Q: The target is a VOC family protein from Chloroflexota, and the binder is a nanobody, each numbered sequentially along its chain.

Target sequence: MREDGMQVKGLTWLGLRTTQFEEMVKFFRDVMGMQPIRDDPEIAGFQLTNGTQLELYRPEEPFHAFFTTGPVVAFWVDDVDAARATMEAAGIEFIGPIQRAGKTRWNHFRAPDGTVFEILSRADEES

Starting nanobody: QVQLVESGGGLVQAEGSLRLSCLVSGDVYYGFYLGWYRQAPGKQREFVARIYPYGFTNYADSVRGRFTISKDNSKKTLYLQMGSLQPEDTAVYYCRLESYDSYWGQGTQVTVSS

Co-folded model of the target and the binder:
């Protein structure tokens, strides 16, 4: 593990805002054979066999309106707070505050070319 | 750990009203979606309503205009105000916090008699 508290350990999530929501849901469910885990009016979600999640958003879904640069990938890191501090010191723009729910923390950012990505970390769930 | 506890269910006559509450506890920042789902006997769980960060809301067509979702961040409580209730609204109602992991409450029974 890196001593600076940041190690990119993999890709853990992919989000895609699409104007062809129904067609893309059918594609991932029926052609790609992914297991549905969310089927809401404006959000669809799938879980891959390796645990990675894929989510689709309608354009009308307001929280992901900034997903305008293609699929957004989440990089799994050790500590989102530490990673953000390191990345900000390197000049990286983050979008909004760090989000959290239970064990999971995440934050979206713009890469140097403006492409939207995300960092995500998980803490131990045992309490 | 994240926990969700629903309350406020019960028996009500058709055309009546009921307010459900969902207390959210644990390490949660309210930048997520909070929502209500329901499951009637012999049916799959279905979406009822969702509230987004900053107050935007969305409703299933079957409840639009009759139900109102809201939240009180200081009390960490999600609400569902249900009006003009009909027998087909009979179900167990579940609160859901939507993140990379989904968290569900245990449900509260709503029964609408004719």
């Amino acid at each position: 593990m890196r001593e600076d508290g940041m190690q990119v350990k993999g890709l853990t999530w992919l989000g895609l805002r699409t104007t062809q929501f129904e067609e893309m849901v059918k594609f991932f469910r029926d052609v790609m054979g992914m297991q549905p885990i969310r089927d809401d009016p404006e959000i669809a979600g799938f879980q891959l066999t390796n645990g990675t999640q894929l989510e689709l958003y309608r354009p009308e879904e307001p929280f992901h309106a900034f997903f305008t640069t293609g699929p957004v990938v989440a990089f799994w890191v050790d500590d989102v707070d530490a990673a953000r501090a390191t990345m900000e010191a390197a000049g990286i723009e983050f979008i909004g505050p760090i989000q959290r729910a239970g064990k999971t923390r995440w934050n979206h950012f713009r890469a140097p070319d403006g492409t939207v990505f995300e960092i995500l970390s998980r803490a131990d769930e045992e309490s | 750990q994240v926990q969700l506890v629903e309350s406020g269910g019960g028996l009500v006559q058709a055309e009546g009203s009921l307010r459900l509450s969902c207390l959210v506890s644990g390490d949660v920042y309210y930048g997520f979606y909070l929502g209500w789902y329901r499951q009637a006997p012999g049916k799959q769980r279905e979406f009822v309503a969702r509230i987004y960060p900053y107050g935007f809301t969305n409703y299933a067509d079957s409840v639009r205009g009759r139900f109102t979702i809201s939240k009180d961040n200081s009390k960490k409580t999600l609400y569902l105000q249900m009006g003009s209730l009909q027998p087909e609204d009979t179900a167990v109602y579940y609160c859901r916090l939507e993140s990379y992991d989904s968290y569900w409450g245990q449900g509260t029974q709503v029964t609408v008699s004719s």

A: All the structures and outcomes here are model-based predictions, untested by experiment.

Q: Briefly: V28->I with Y100->H in the nanobody, and binding?

A: The pair is predicted to improve it and becomes the baseline. In CDR1, V28 only grazes the target, whereas the longer I28 packs against target A101. In CDR3, H100 gives up tyrosine's contact with target T104, but its smaller ring still lies against W13, W106 and L120 and hydrogen-bonds to E118. Either substitution could account for the gain.

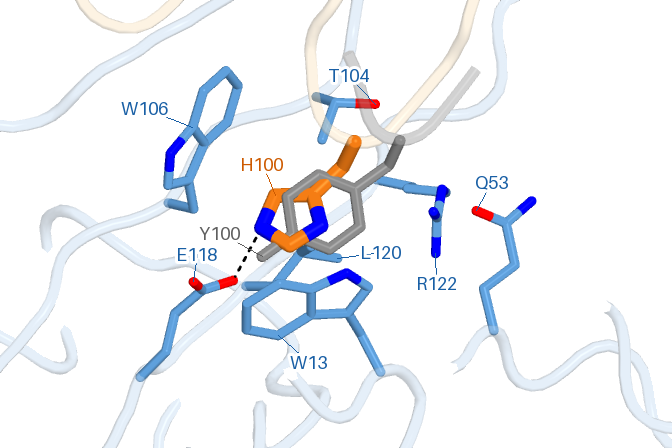
Y100->H near target W13, W106, E118 and L120, with the old side chain gray, the new one orange and target residues blue. The close-ups each come from a single predicted structure, whose polar contacts are dashed; the description keeps to bonds found in a majority of the models.

Q: After Y29->F and Y33->W, how well does this binder bind?

A: Probably far less well, so the baseline stays. In CDR1, Y29 rests on target P97 and R100, and Y33 on target I43 and F63. The variant has no reliable modelled pose, so the effects of removing a hydroxyl and enlarging a ring cannot be traced.

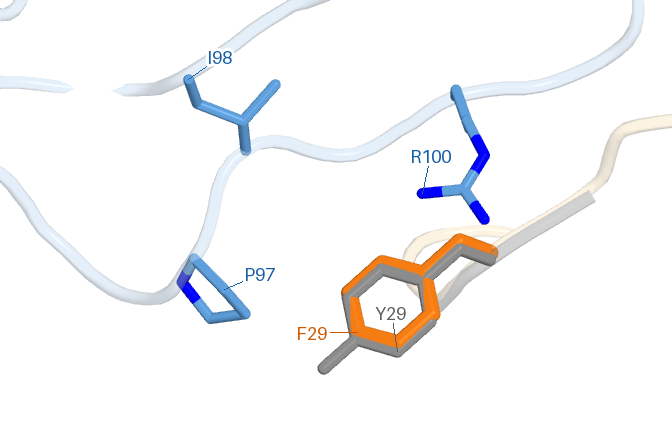
Y29->F near target P97, I98 and R100.

Q: Summarise the binding consequence of D101->Y.

A: Reduced binding is predicted, and D101 stays. This CDR3 aspartate hydrogen-bonds to target T104 and forms a salt bridge with R122. Tyrosine packs against and hydrogen-bonds to R122, but that apparently cannot make up for the lost charge pairing and T104 bond.

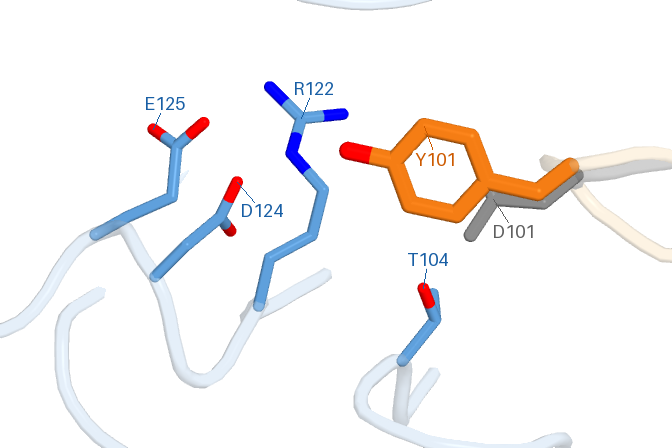
D101->Y near target T104 and R122.

Q: Does Y30->G disrupt association with the target?

A: No, association is predicted to be promoted, and G30 joins the baseline. Y30 in CDR1 packs against target P97 and Q99, while glycine merely brushes Q99. The contacts do not explain the gain; perhaps glycine lets the loop settle more comfortably.

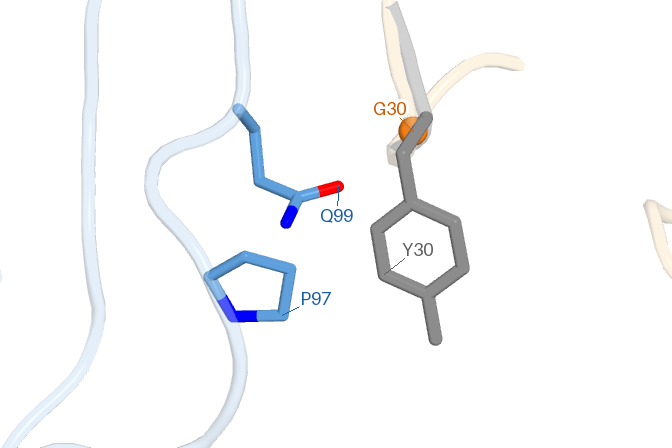
Y30->G near target P97 and Q99.

Q: How does Y29->V with N58->K compare with the baseline?

A: It is expected to bind far more weakly and is dropped. V29 keeps the backbone hydrogen bond to target R100 but no longer reaches P97. In CDR2, K58 replaces a hydrogen bond to target E42 with a salt bridge, while binder R50 loses its own bridge to E42. The lysine may just displace an existing partner, though either substitution could be responsible.

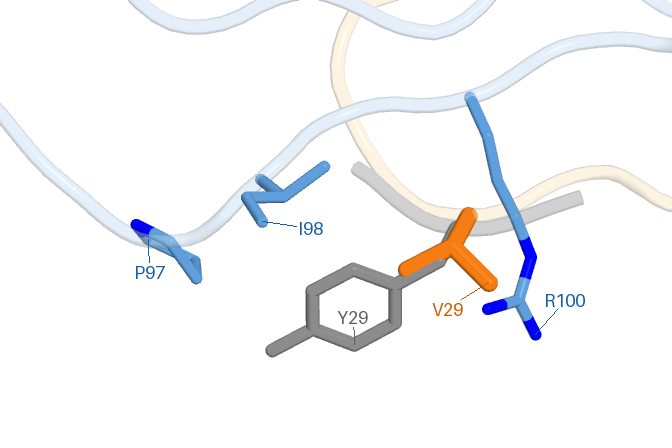
Y29->V near target P97, I98 and R100.

Q: Briefly: Y52->H with F56->W, and binding?

A: They are predicted to impair it, and neither is kept. In CDR2, H52 preserves tyrosine's hydrogen bonds to target E42 and E61 but loses its packing on P62 and F63. W56 still touches target P62 and adds E60. The smaller ring at 52 is a plausible cause, but it is not isolated.

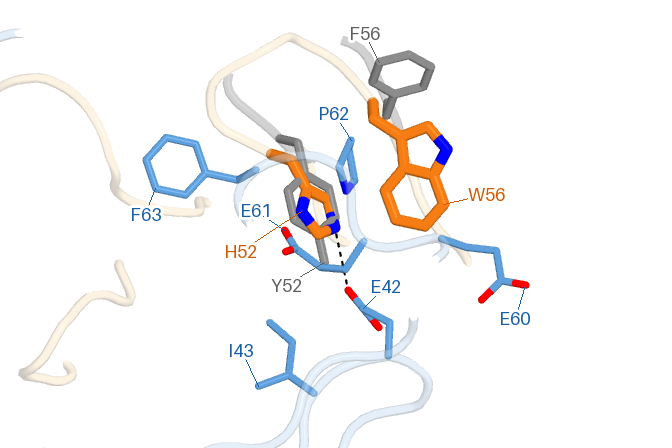
Y52->H and F56->W near target E42, E60, E61, P62 and F63.

Q: After N58->S and Y103->L, how well does it bind?

A: Probably about as well as before, so the baseline stands. Serine retains the hydrogen bond to target E42, though not asparagine's packing. Y103 in CDR3 only skims target A101, G102 and K103, so little seems lost when leucine makes no lasting contact.

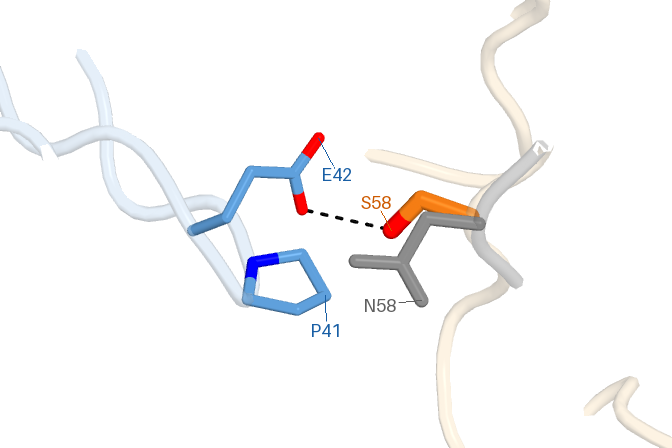
N58->S near target P41 and E42.

Q: Summarise the consequence of S99->T.

A: Predicted binding is essentially unaltered, and S99 stays. Both side chains sit against target W106 from CDR3. Threonine, with its extra methyl group, also reaches target A101, without evident benefit.

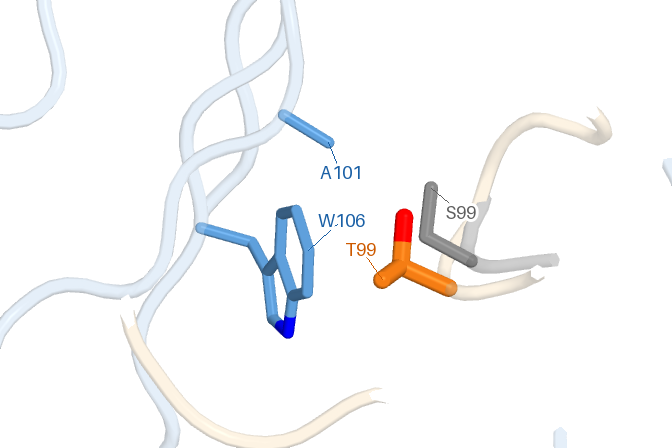
S99->T near target A101 and W106.

Q: Do G30->D and G31->F disrupt association?

A: Yes, severely in the prediction, so both CDR1 glycines remain. D30, like glycine, hardly touches target Q99. F31 loses the backbone hydrogen bond that G31 makes to Q99 and only grazes target F63. The loop may struggle to accommodate this bulky ring and new charge together.

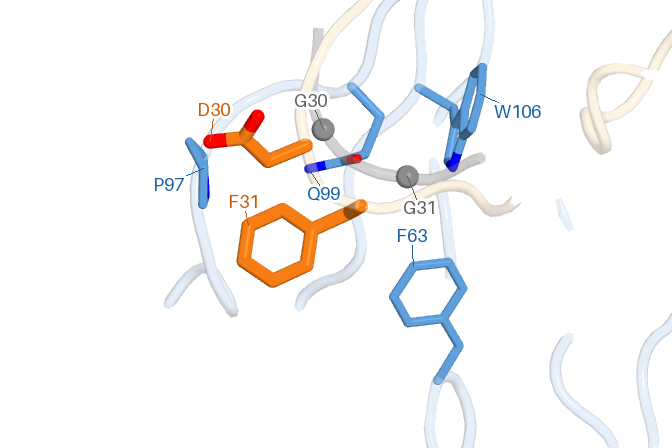
G30->D and G31->F near target F63, P97 and Q99.

Q: How does Y33->F with P53->A compare with the baseline?

A: It is modelled to bind more weakly and is set aside. F33 keeps tyrosine's packing on target I43, F63 and H64, though it has no hydroxyl to offer. In CDR2, A53 loses proline's contact with target F63, as does the neighbouring binder Y52. Thinner coverage of that aromatic ring may contribute.

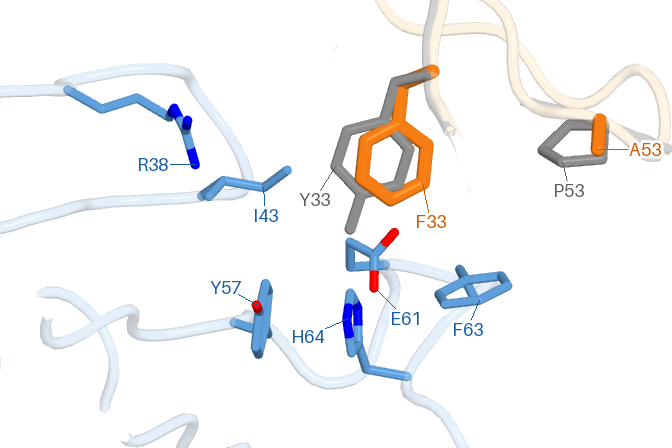
Y33->F and P53->A near target I43, F63 and H64.

Q: Briefly: Y52->E with E98->I, and binding?

A: They are predicted to impair it greatly, and the baseline holds. E52 loses tyrosine's hydrogen bonds and most of its packing, and puts a negative charge beside target E61. In CDR3, I98 still touches target R38 but cannot form glutamate's salt bridge. Both changes look electrostatically costly, even though E98 itself sits near the negative target E55.

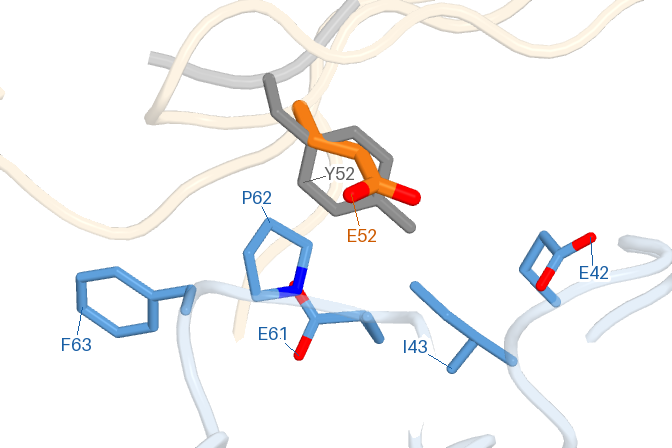
Y52->E near target E42, E61, P62 and F63.

Q: After Y52->F and D101->H, how well does it bind?

A: Probably far less well, and neither is adopted. No dependable pose emerges. Chemically, phenylalanine lacks the hydroxyl for bonding to target E42 and E61, and histidine lacks the negative charge that pairs with target R122, so both are suspects.

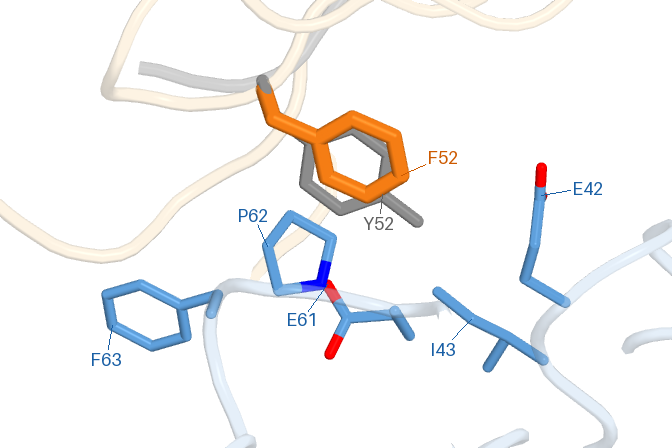
Y52->F near target E42, E61, P62 and F63.

Q: Summarise the consequence of Y33->W alone.

A: Reduced binding is predicted, so Y33 stays. Tryptophan keeps contact with target I43 and H64 but loses F63, while binder Y52 loses its F63 packing and E61 hydrogen bond. The larger ring seems to fit poorly and unsettle its neighbour, which may also explain part of the earlier loss with Y29->F.

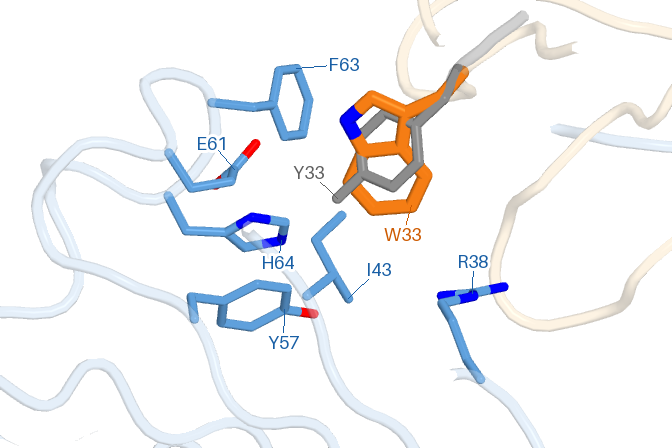
Y33->W near target I43, E61, F63 and H64.

Q: Do Y33->S and Y59->W disrupt association?

A: Yes, heavily according to the prediction, and both are discarded. S33 loses the packing on target I43, F63 and H64, while CDR2 position 59 barely reaches target P41 with either ring. The missing ring at 33 is the likelier cause, though the pair cannot prove it.

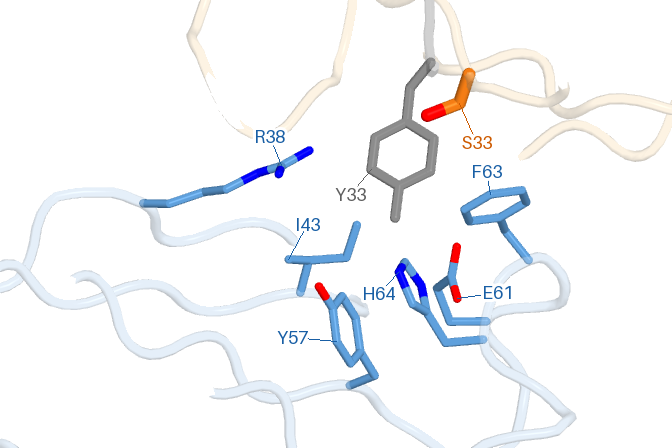
Y33->S near target I43, F63 and H64.

Q: How does Y29->G with E98->Y compare with the baseline?

A: It is expected to bind far more weakly, leaving the baseline unchanged. Its pose is too uncertain to read contacts from. Glycine removes the ring lying on target P97 and R100, and tyrosine removes the charge that pairs with target R38; either might matter.

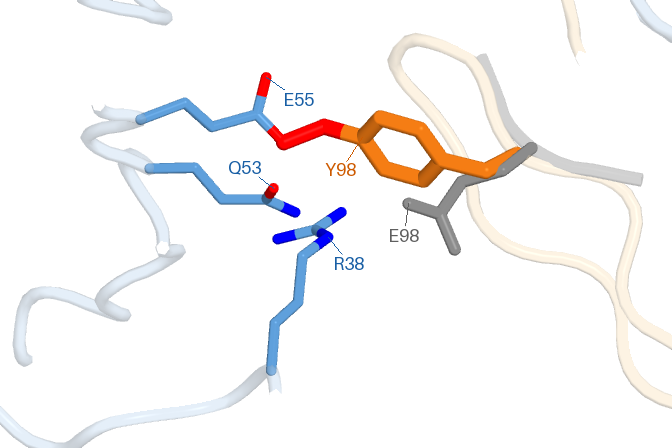
E98->Y near target R38, Q53 and E55.

Q: Briefly: G31->N with F32->L, and binding?

A: The pair is predicted to improve it and enters the baseline. N31 retains the backbone hydrogen bond to target Q99 and adds packing on F63. F32 by now only brushes target F63, whereas L32 nestles against W106. Binder Y33 also gains a hydrogen bond to target E61, and D27 packs on target R100. CDR1 seems better seated overall, though the credit cannot be divided.

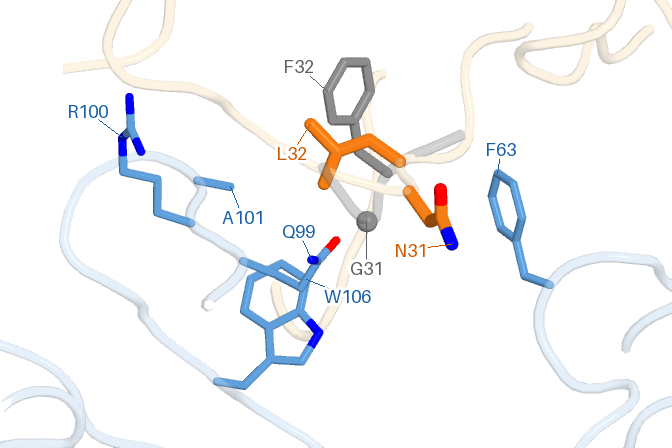
G31->N and F32->L near target F63, Q99 and W106.

Q: After S102->R, how well does it bind?

A: Probably far less well, so S102 stays. This CDR3 serine has no persistent target contact, and arginine only grazes target I37 and Q53. Meanwhile, binder Y33 loses its hydrogen bonds to target E61 and H64. A long, positive side chain near target R38 may shift the whole binder.

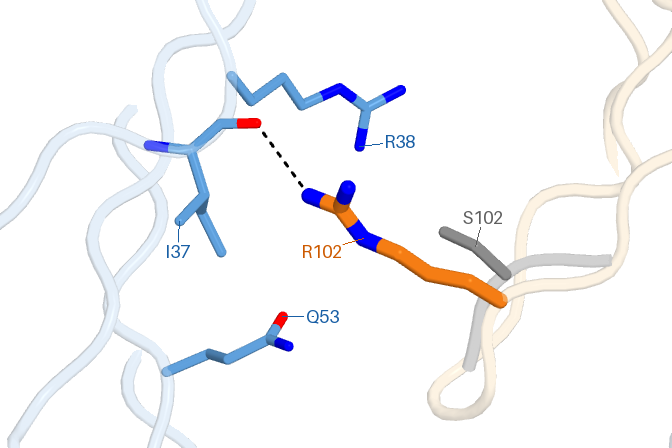
S102->R near target I37, R38 and Q53.

Q: Summarise the consequence of Y54->D with E98->Y.

A: Greatly reduced binding is predicted, and neither is kept. CDR2 position 54 has no stable target contact before or after. Y98 loses the salt bridge and scarcely touches target R38, while binder Y52 loses its bond to target E61 and F56 leaves target P62. The lost bridge is a likely contributor, although E98 is never changed alone.

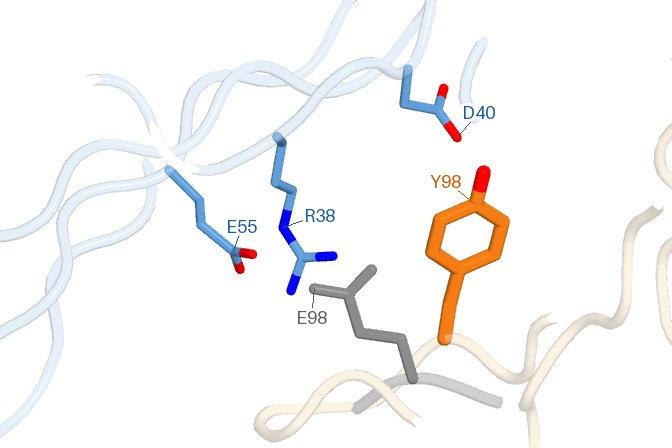
E98->Y near target R38, D40 and E55.

Q: Which design is best overall?

A: The one carrying V28->I, Y30->G, G31->N, F32->L and Y100->H. It is predicted to bind far better than the starting nanobody, with a confidently modelled interface.

Final nanobody: QVQLVESGGGLVQAEGSLRLSCLVSGDIYGNLYLGWYRQAPGKQREFVARIYPYGFTNYADSVRGRFTISKDNSKKTLYLQMGSLQPEDTAVYYCRLESHDSYWGQGTQVTVSS

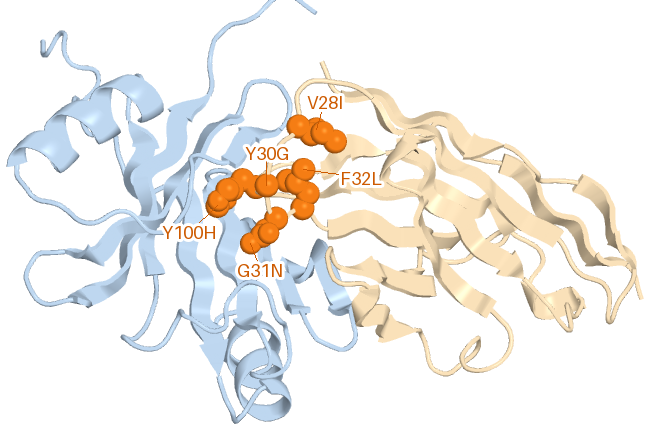
The whole final complex, with the target pale blue, the binder pale orange and side chains that differ from the start as orange spheres.

Q: What does this target want from a binder?

A: The predictions favor matching its charges: binder D27 with target R100, E98 with R38, D101 with R122, and R50 with D40 and E42. Binder Y37 and a small polar residue at 58 add hydrogen bonds to those last two acids.

They also favor tyrosines at binder 33 and 52, which combine packing around target F63 with hydrogen bonds to E61, supported by P53 and F56. Binder Y29 covers target P97 and R100. Histidine at binder 100 suits the pocket of target W13, W106, E118 and L120, and comes paired with isoleucine at 28. In CDR1, glycine at 30 is preferred, along with asparagine and leucine together at 31 and 32.

The changes to avoid are tryptophan at binder 33, tyrosine at 101 and arginine at 102. On evidence from paired substitutions only, the same goes for replacing Y29, Y52 or E98, shrinking Y33, or combining D30 with F31. Extra contact alone is no guarantee: predicted gains here preserve the polar anchors while refining the fit around them.